The target was an ankyrin repeat domain-containing protein from Janthinobacterium.

Target sequence: MFALHAAIEQMDIKAARSLLEQGANVNARDPEVGMATALHIAVDIECEDACRRYDSGDADASPVPALTKLLLDFCADPSVPDAGGKTPRDWAVERNHFQAMTLFDSQR

Starting nanobody sequence: QVQLVESGGALVQPGGSLRLSCAASGFTFRIEIARWYRQAPGKEREWVAGMNLVKGPKSYEDSVKGRFTISRDDARNTVYLQMNSLKPEDTAVYYCNVEAGRSYWGQGTQVTVSS

Backbone model:
């Protein structure tokens, strides 16, 4: 797994920012995660984090797009597909990550 | 109307340099993100470089890191791609893409790297 993808999966925003500042390819497709980009992983982990918060008693938990916004600030392309032809927006729709969908739509 | 016009594509020898320009006109919204893409014959379009014109970050595809530089002219609505140490694998039509309220594309400029 690429270092940027691992940092995103761990929700380590400081590590992810540092990797991006050092020139990590923001749109790299990682074969170990089905050719997903970091933006795909960000959408997924933000949704998983909301589920964990909900299961822990936060009845109002919803995905917070902090990692998604970081990647977009570094010019991530939300149209890059994974191996199955699905974009980060498609993943956001499947998981009902509405804030990510809004951020992706403002890029169009 | 809104227009993006790429220019600067040419035939060059391996190891040569080119500077591509993307001149923007007619925009009523601030251009926020600029990107360069390329498409070689028989291949899918691929992302090359991007720059957040509001916040400053730049990003590059792995094969062009250290050789290509995206930049802009603050006084003009023009985005550049400086391409150094060109290789035959860089041969493609290069497209400018910008986000300014919505996504806009230019028509492309041909770069050919050949002996």
């Amino acid at each position: 797994m690429f270092a940027l993808h691992a940092a995103i999966e761990q929700m380590d925003i400081k590590a992810a920012r540092s990797l991006l500042e050092q020139g990590a390819n923001v749109n790299a497709r990682d074969p170990e995660v089905g050719m997903a980009t970091a933006l795909h992983i960000a959408v997924d982990i933000e949704c998983e984090d909301a589920c964990r918060r909900y299961d822990s008693g936060d009845a109002d938990a919803s995905p917070v797009p902090a990692l998604t916004k970081l990647l977009l600030d570094f010019c991530a392309d939300p149209s890059v597909p994974d191996a199955g032809g699905k974009t980060p927006r498609d993943w956001a729709v499947e998981r009902n990550h509405f804030q990510a969908m809004t951020l992706f739509d403002s890029q169009r | 109307q809104v227009q993006l016009v790429e220019s600067g594509g040419a035939l060059v020898q391996p190891g040569g340099s080119l500077r591509l320009s993307c001149a923007a006109s007619g925009f009523t919204f601030r251009i926020e993100i600029a990107r360069w893409y390329r498409q070689a014959p028989g291949k899918e379009r691929e992302w090359v470089a991007g720059m957040n014109l509001v916040k400053g970050p730049k990003s590059y595809e792995d094969s062009v890191k250290g050789r290509f530089t995206i930049s802009r002219d603050d006084a003009r609505n023009t985005v550049y791609l400086q391409m150094n140490s060109l290789k035959p694998e860089d041969t493609a039509v290069y497209y400018c893409n910008v986000e300014a309220g919505r996504s806009y594309w230019g028509q492309g400029t041909q770069v050919t790297v050949s002996s």

All structures and binding effects described here were inferred by computation, not observed experimentally.

## Design 1

The starting binder received I33P/G50L/P57N/S59L. In CDR1, I33 had rested against target C75. In CDR2, G50 had grazed C75, P57 had met target F74, and S59 had contacted target V26 while hydrogen-bonding to the F74 backbone.

Predicted binding deteriorated sharply, and the starting sequence remained the baseline. No reliable complex emerged. Leucine cannot make the serine's hydrogen bond, which may have contributed.

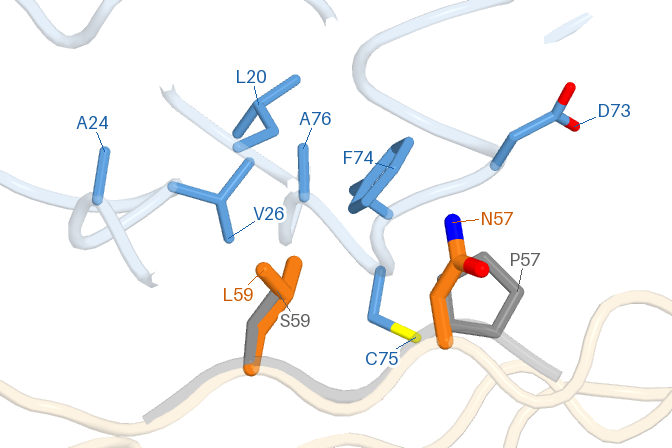
S59L and P57N overlaid on the starting pose near target V26 and F74, with old side chains gray, new ones orange and target residues blue. Only one of the repeated predictions is pictured each time, with dashes for its possible hydrogen bonds; the text follows the consensus of the predictions, so the two can differ.

## Design 2

K55L/E99H altered CDR2 and CDR3. K55 had formed a salt bridge with target D73 but lay near the like-charged target K69, while E99 had only brushed target R108.

Predicted binding was superior to the baseline's, and both replacements were kept. L55 packed against target D73, and H99 hydrogen-bonded to the backbone of target S106 and contacted Q107. Binder D62 gained a hydrogen bond to target N25 and binder S103 a backbone-to-backbone one with target R108, while binder I33 loosened from target C75. Relief of charge repulsion and the histidine's contacts may both have helped.

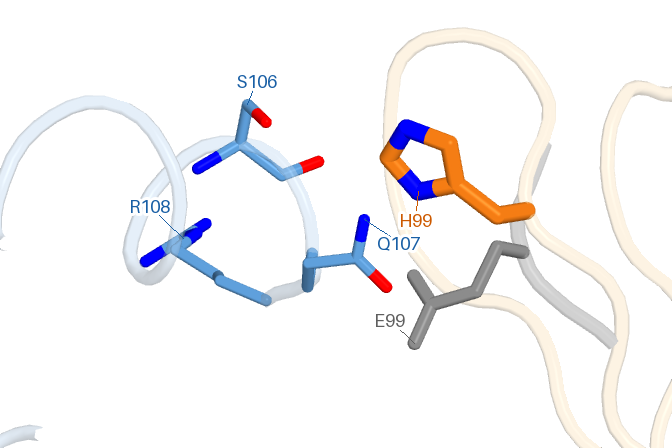
E99H beside target S106, Q107 and R108.

## Design 3

R35H/G50Y/N52Y replaced the glycine near target C75 and two residues hydrogen-bonded to the target backbone, R35 of CDR1 at A76 and N52 of CDR2 at D73.

The baseline was predicted to be the far better binder and was retained. The variant could not be placed confidently, perhaps because rings fit poorly where the original side chains had reached the backbone.

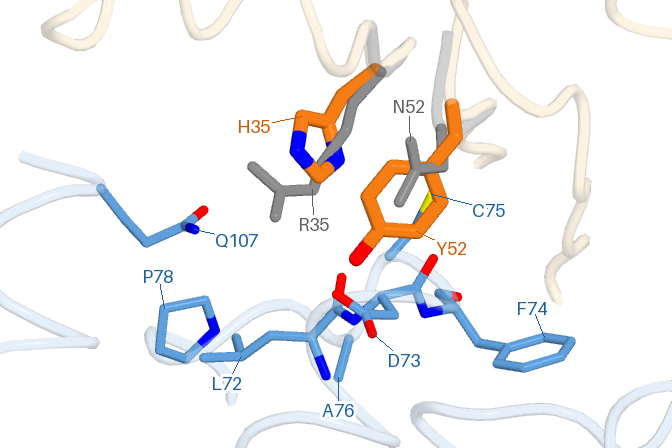
N52Y and R35H overlaid on the baseline pose near target D73 and A76.

## Design 4

I33H/R35S/S59I changed an isoleucine lightly touching target L72, C75 and Q107, along with the hydrogen-bond partners of target A76 and F74.

The combination was predicted to be highly detrimental and was discarded. No dependable pose was found. Serine is probably too short to stand in for arginine, and isoleucine has no hydroxyl to offer.

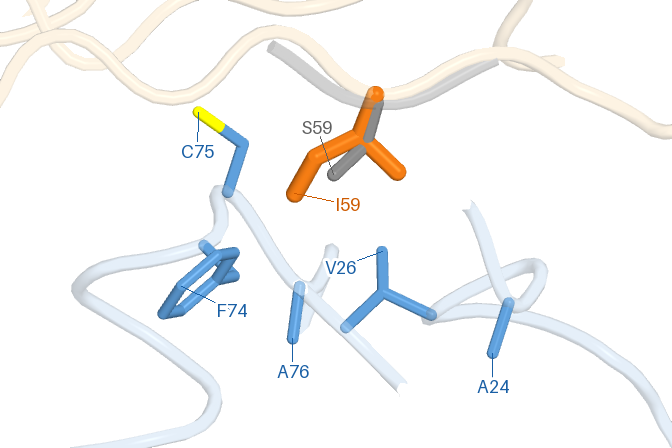
S59I overlaid on the baseline pose near target V26 and F74.

## Design 5

R35M/G50S/P57Y/G101F spanned all three CDRs. R35 had bonded to target A76 and P57 had lain against target F74, while G50 and G101 had skimmed target C75 and S106, respectively.

Predicted affinity weakened greatly, and the baseline stood. The binding geometry was unresolved, but losing the arginine's hydrogen bond and adding bulk at the glycines were plausible costs.

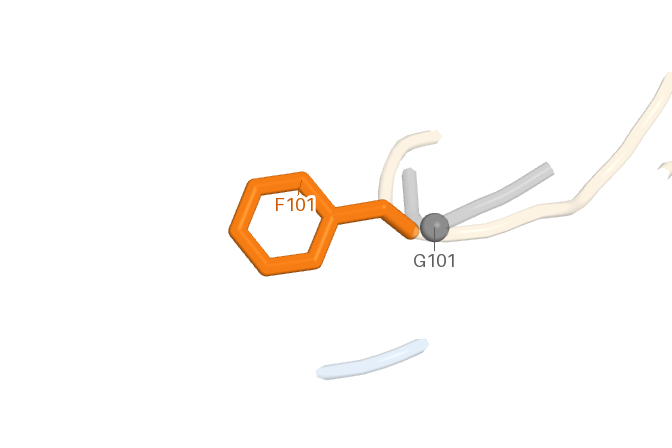
G101F overlaid on the baseline pose, with no target residue close enough to draw.

## Design 6

In E32D/V54D/P57L/R102W, only P57 had made a substantial contact, with target F74. R102 of CDR3 had grazed target R108, and neither E32 of CDR1 nor V54 of CDR2 had a steady partner.

The replacements left a stronger predicted binder, which became the baseline. L57 packed against both target D73 and F74, whereas W102 stayed marginal and D32 and D54 formed no lasting contacts. The leucine's broader packing was a likely contributor, although it was not tested alone.

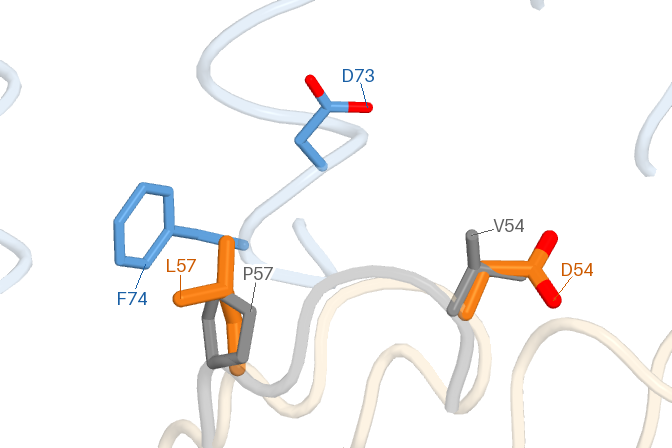
P57L and V54D with target D73 and F74.

## Design 7

R30E/I33V/S103G changed CDR1 and CDR3. R30 had lacked a steady contact, I33 had brushed target C75 and Q107, and S103 had shared a backbone hydrogen bond with target R108.

Modelled binding improved, and all three were carried forward. The contacts did not explain the gain: E30 found no partner, V33 and G103 only grazed target C75 and R108, and binder R35 lost a hydrogen bond to target Q107.

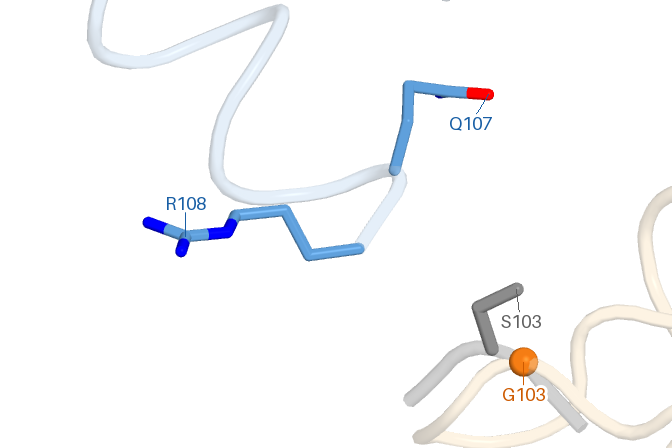
S103G beside target Q107 and R108.

## Design 8

V33I/N52D/L55R restored isoleucine near target C75 and replaced two partners of target D73, the hydrogen-bonding N52 and the packing L55.

Set against the baseline, the variant was far inferior in predicted binding and was dropped. It had no credible pose. Earlier designs had accommodated I33 and a positive residue at 55, so suspicion fell on D52, which lacks the amide donor and would bring negative charge toward target D73.

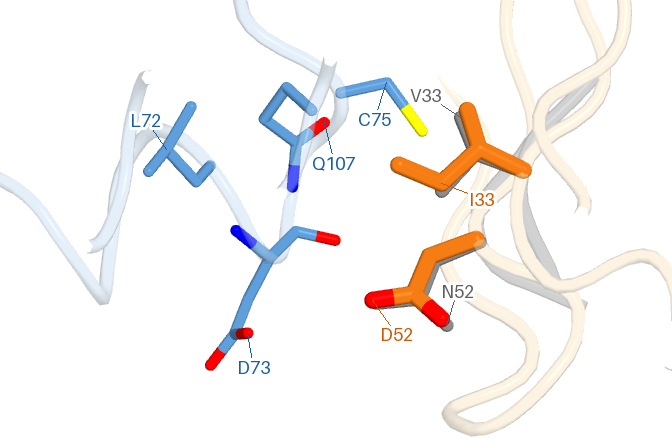
V33I and N52D overlaid on the baseline pose near target D73 and C75.

## Design 9

G50S/M51L/L55I/G103M altered two CDR2 residues skimming target C75, the leucine against target D73 and the glycine near target R108.

The baseline was expected to bind far better and stayed in place. No trustworthy complex was obtained, leaving the cause unclear. Crowding at position 50 was one possibility.

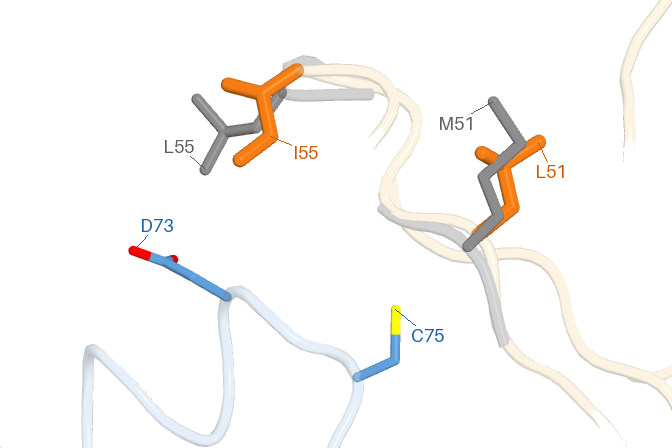
L55I and M51L overlaid on the baseline pose near target D73 and C75.

## Design 10

Before L57P/H99Q/W102R, L57 had covered target D73 and F74, H99 had engaged target S106 and Q107, and W102 had brushed target R108.

The set was predicted to be strongly detrimental and was not kept. P57 retained both packing partners, but Q99 lacked the bond to target S106 and scarcely reached Q107, and R102 had no steady contact. Binder R35 gained packing with target D77 but lost a hydrogen bond to the C75 backbone, and binder D62 stopped packing against target N25. Since P57 and R102 had featured in earlier baselines, losing the histidine seemed the likeliest cause.

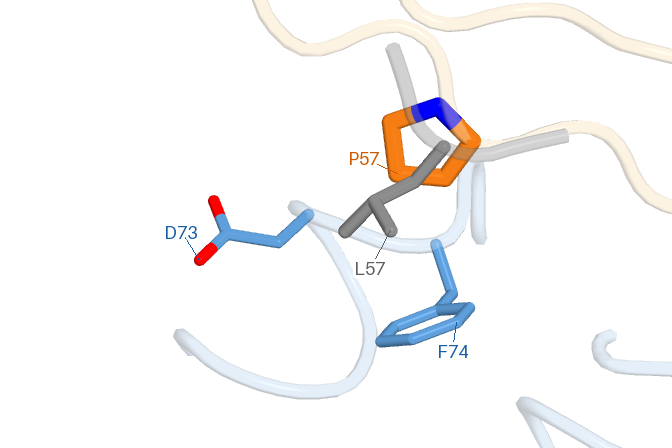
L57P beside target D73 and F74.

## Design 11

N52S/L55V/S59H changed the CDR2 residues bonded to the backbone of target D73 and F74, and shortened the leucine lying on D73.

Computed affinity fell steeply, and the baseline was unchanged. The pose was uncertain, but a shorter donor at 52 and a bulkier one at 59 may have missed their backbone partners.

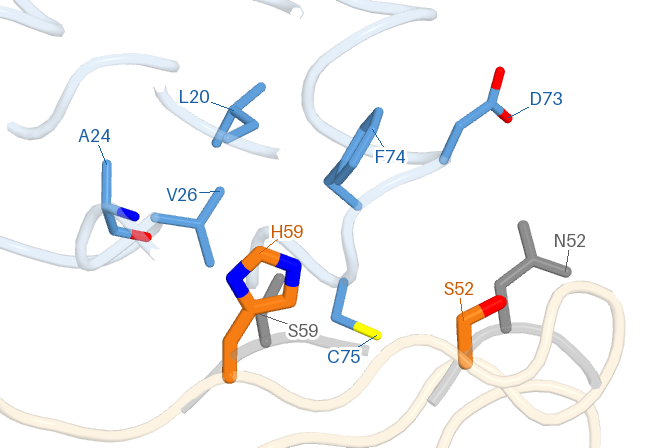
S59H and N52S with target V26, D73 and F74.

## Design 12

L55K/L57P/H99Q/W102R removed both leucines from the target D73–F74 patch, the histidine bonded to target S106 and the tryptophan near target R108.

This left a much weaker predicted binder, which was set aside. Unlike design 10, which differed only in keeping L55, it had no reliable pose, consistent with renewed repulsion between binder K55 and target K69.

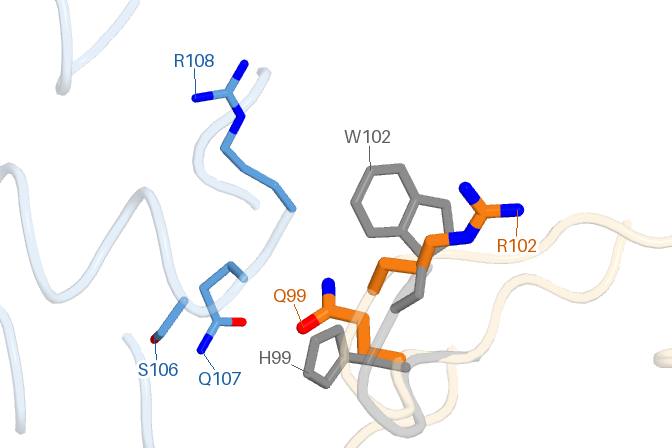
H99Q and W102R overlaid on the baseline pose near target S106, Q107 and R108.

## Design 13

N52L/L55F/S59H replaced the two CDR2 side chains directed at target D73 alone and the serine contacting target V26 and F74.

Predicted binding deteriorated markedly, so the baseline was retained. No convincing arrangement emerged. Leucine could not supply the asparagine's hydrogen bond, and the two rings may have crowded the interface.

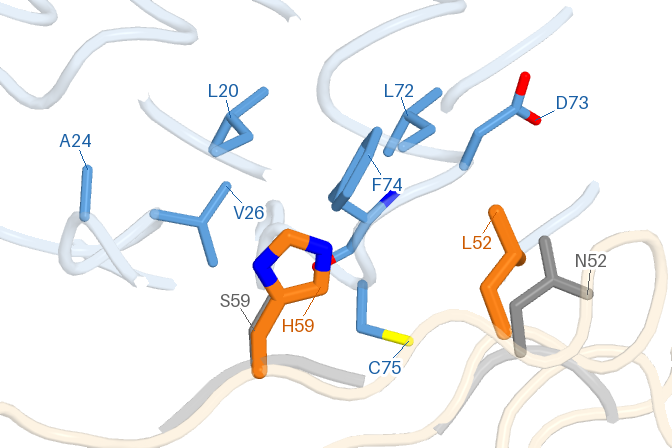
S59H and N52L overlaid on the baseline pose near target V26, D73 and F74.

## Design 14

R35Y/L55Y/H99Q/G103D replaced the arginine bonded to the backbone of target C75 and A76, together with residues contacting target D73, S106 and, faintly, R108.

Modelled binding was far inferior to the baseline's, and the variant was rejected. Its placement was unreliable, possibly because backbone anchors in both CDR1 and CDR3 had been removed.

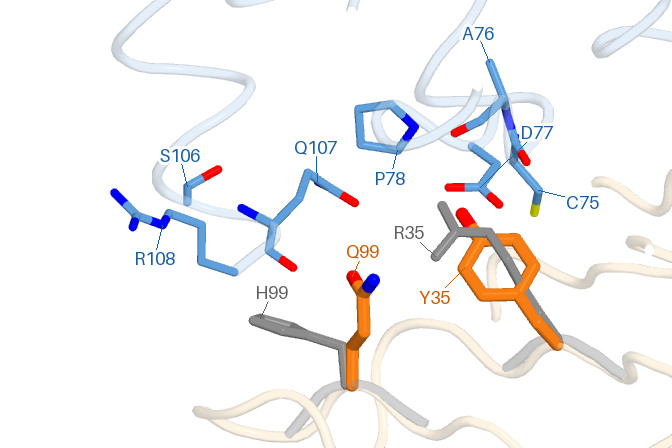
R35Y and H99Q overlaid on the baseline pose near target C75, A76, S106 and Q107.

## Design 15

G50F/L57I/H99N changed the glycine beside target C75, the leucine on target D73 and F74, and the histidine at target S106 and Q107.

The baseline remained the better predicted binder by a wide margin and was kept. The variant lacked a settled pose. Phenylalanine may have been too large at 50, and asparagine too short at 99.

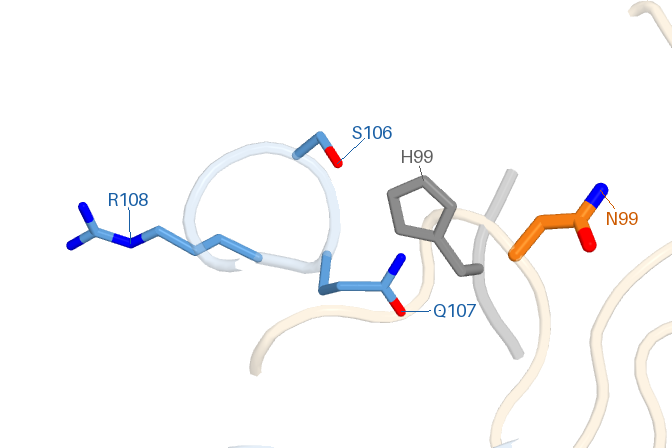
H99N overlaid on the baseline pose near target S106, Q107 and R108.

## Design 16

N52D/H99Y exchanged the side chains hydrogen-bonded to the backbone of target D73 and S106.

The pair was predicted to be severely detrimental and was not adopted. No confident structure was available, but aspartate's charge and tyrosine's longer reach could each have disrupted a backbone bond.

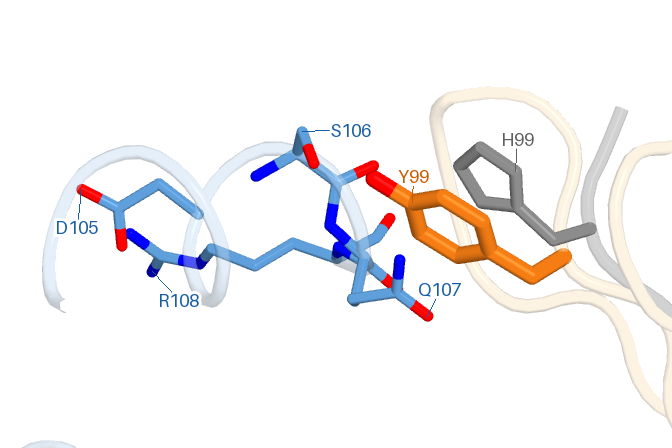
H99Y overlaid on the baseline pose near target D105, S106, Q107 and R108.

## Final design

The best binder was design 7, which carried R30E/E32D/I33V/V54D/K55L/P57L/E99H/R102W/S103G. It was predicted to bind far better than the starting nanobody, with moderate confidence in its interface.

Final sequence: QVQLVESGGALVQPGGSLRLSCAASGFTFEIDVARWYRQAPGKEREWVAGMNLDLGLKSYEDSVKGRFTISRDDARNTVYLQMNSLKPEDTAVYYCNVHAGWGYWGQGTQVTVSS

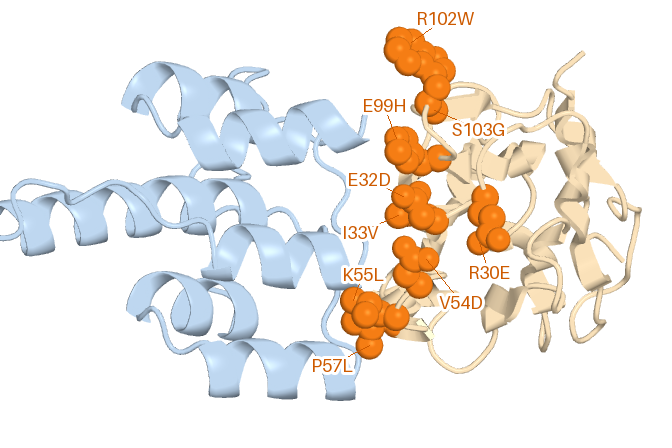
The final complex, with the target pale blue, the binder pale orange and side chains differing from the start as orange spheres.

The predictions favored a binder that hydrogen-bonds to the target's exposed backbone: R35 to target C75 and A76, N52 to target D73, S59 to target F74, and H99 to target S106. Leucines at binder positions 55 and 57 suited the target D73–F74 surface, with no salt bridge needed at 55. The framework, never varied, added Y37 at target D77, W47 at target V26 and N27, D62 at target N25 and K65 at target G23.

The predictions disfavored every design that replaced binder R35, N52, S59 or H99, enlarged G50, or returned a positive charge to position 55. These changes always came with others, so their individual costs remain uncertain, but the pattern favored preserving the length and shape of the polar anchors and placing moderate nonpolar packing beside them.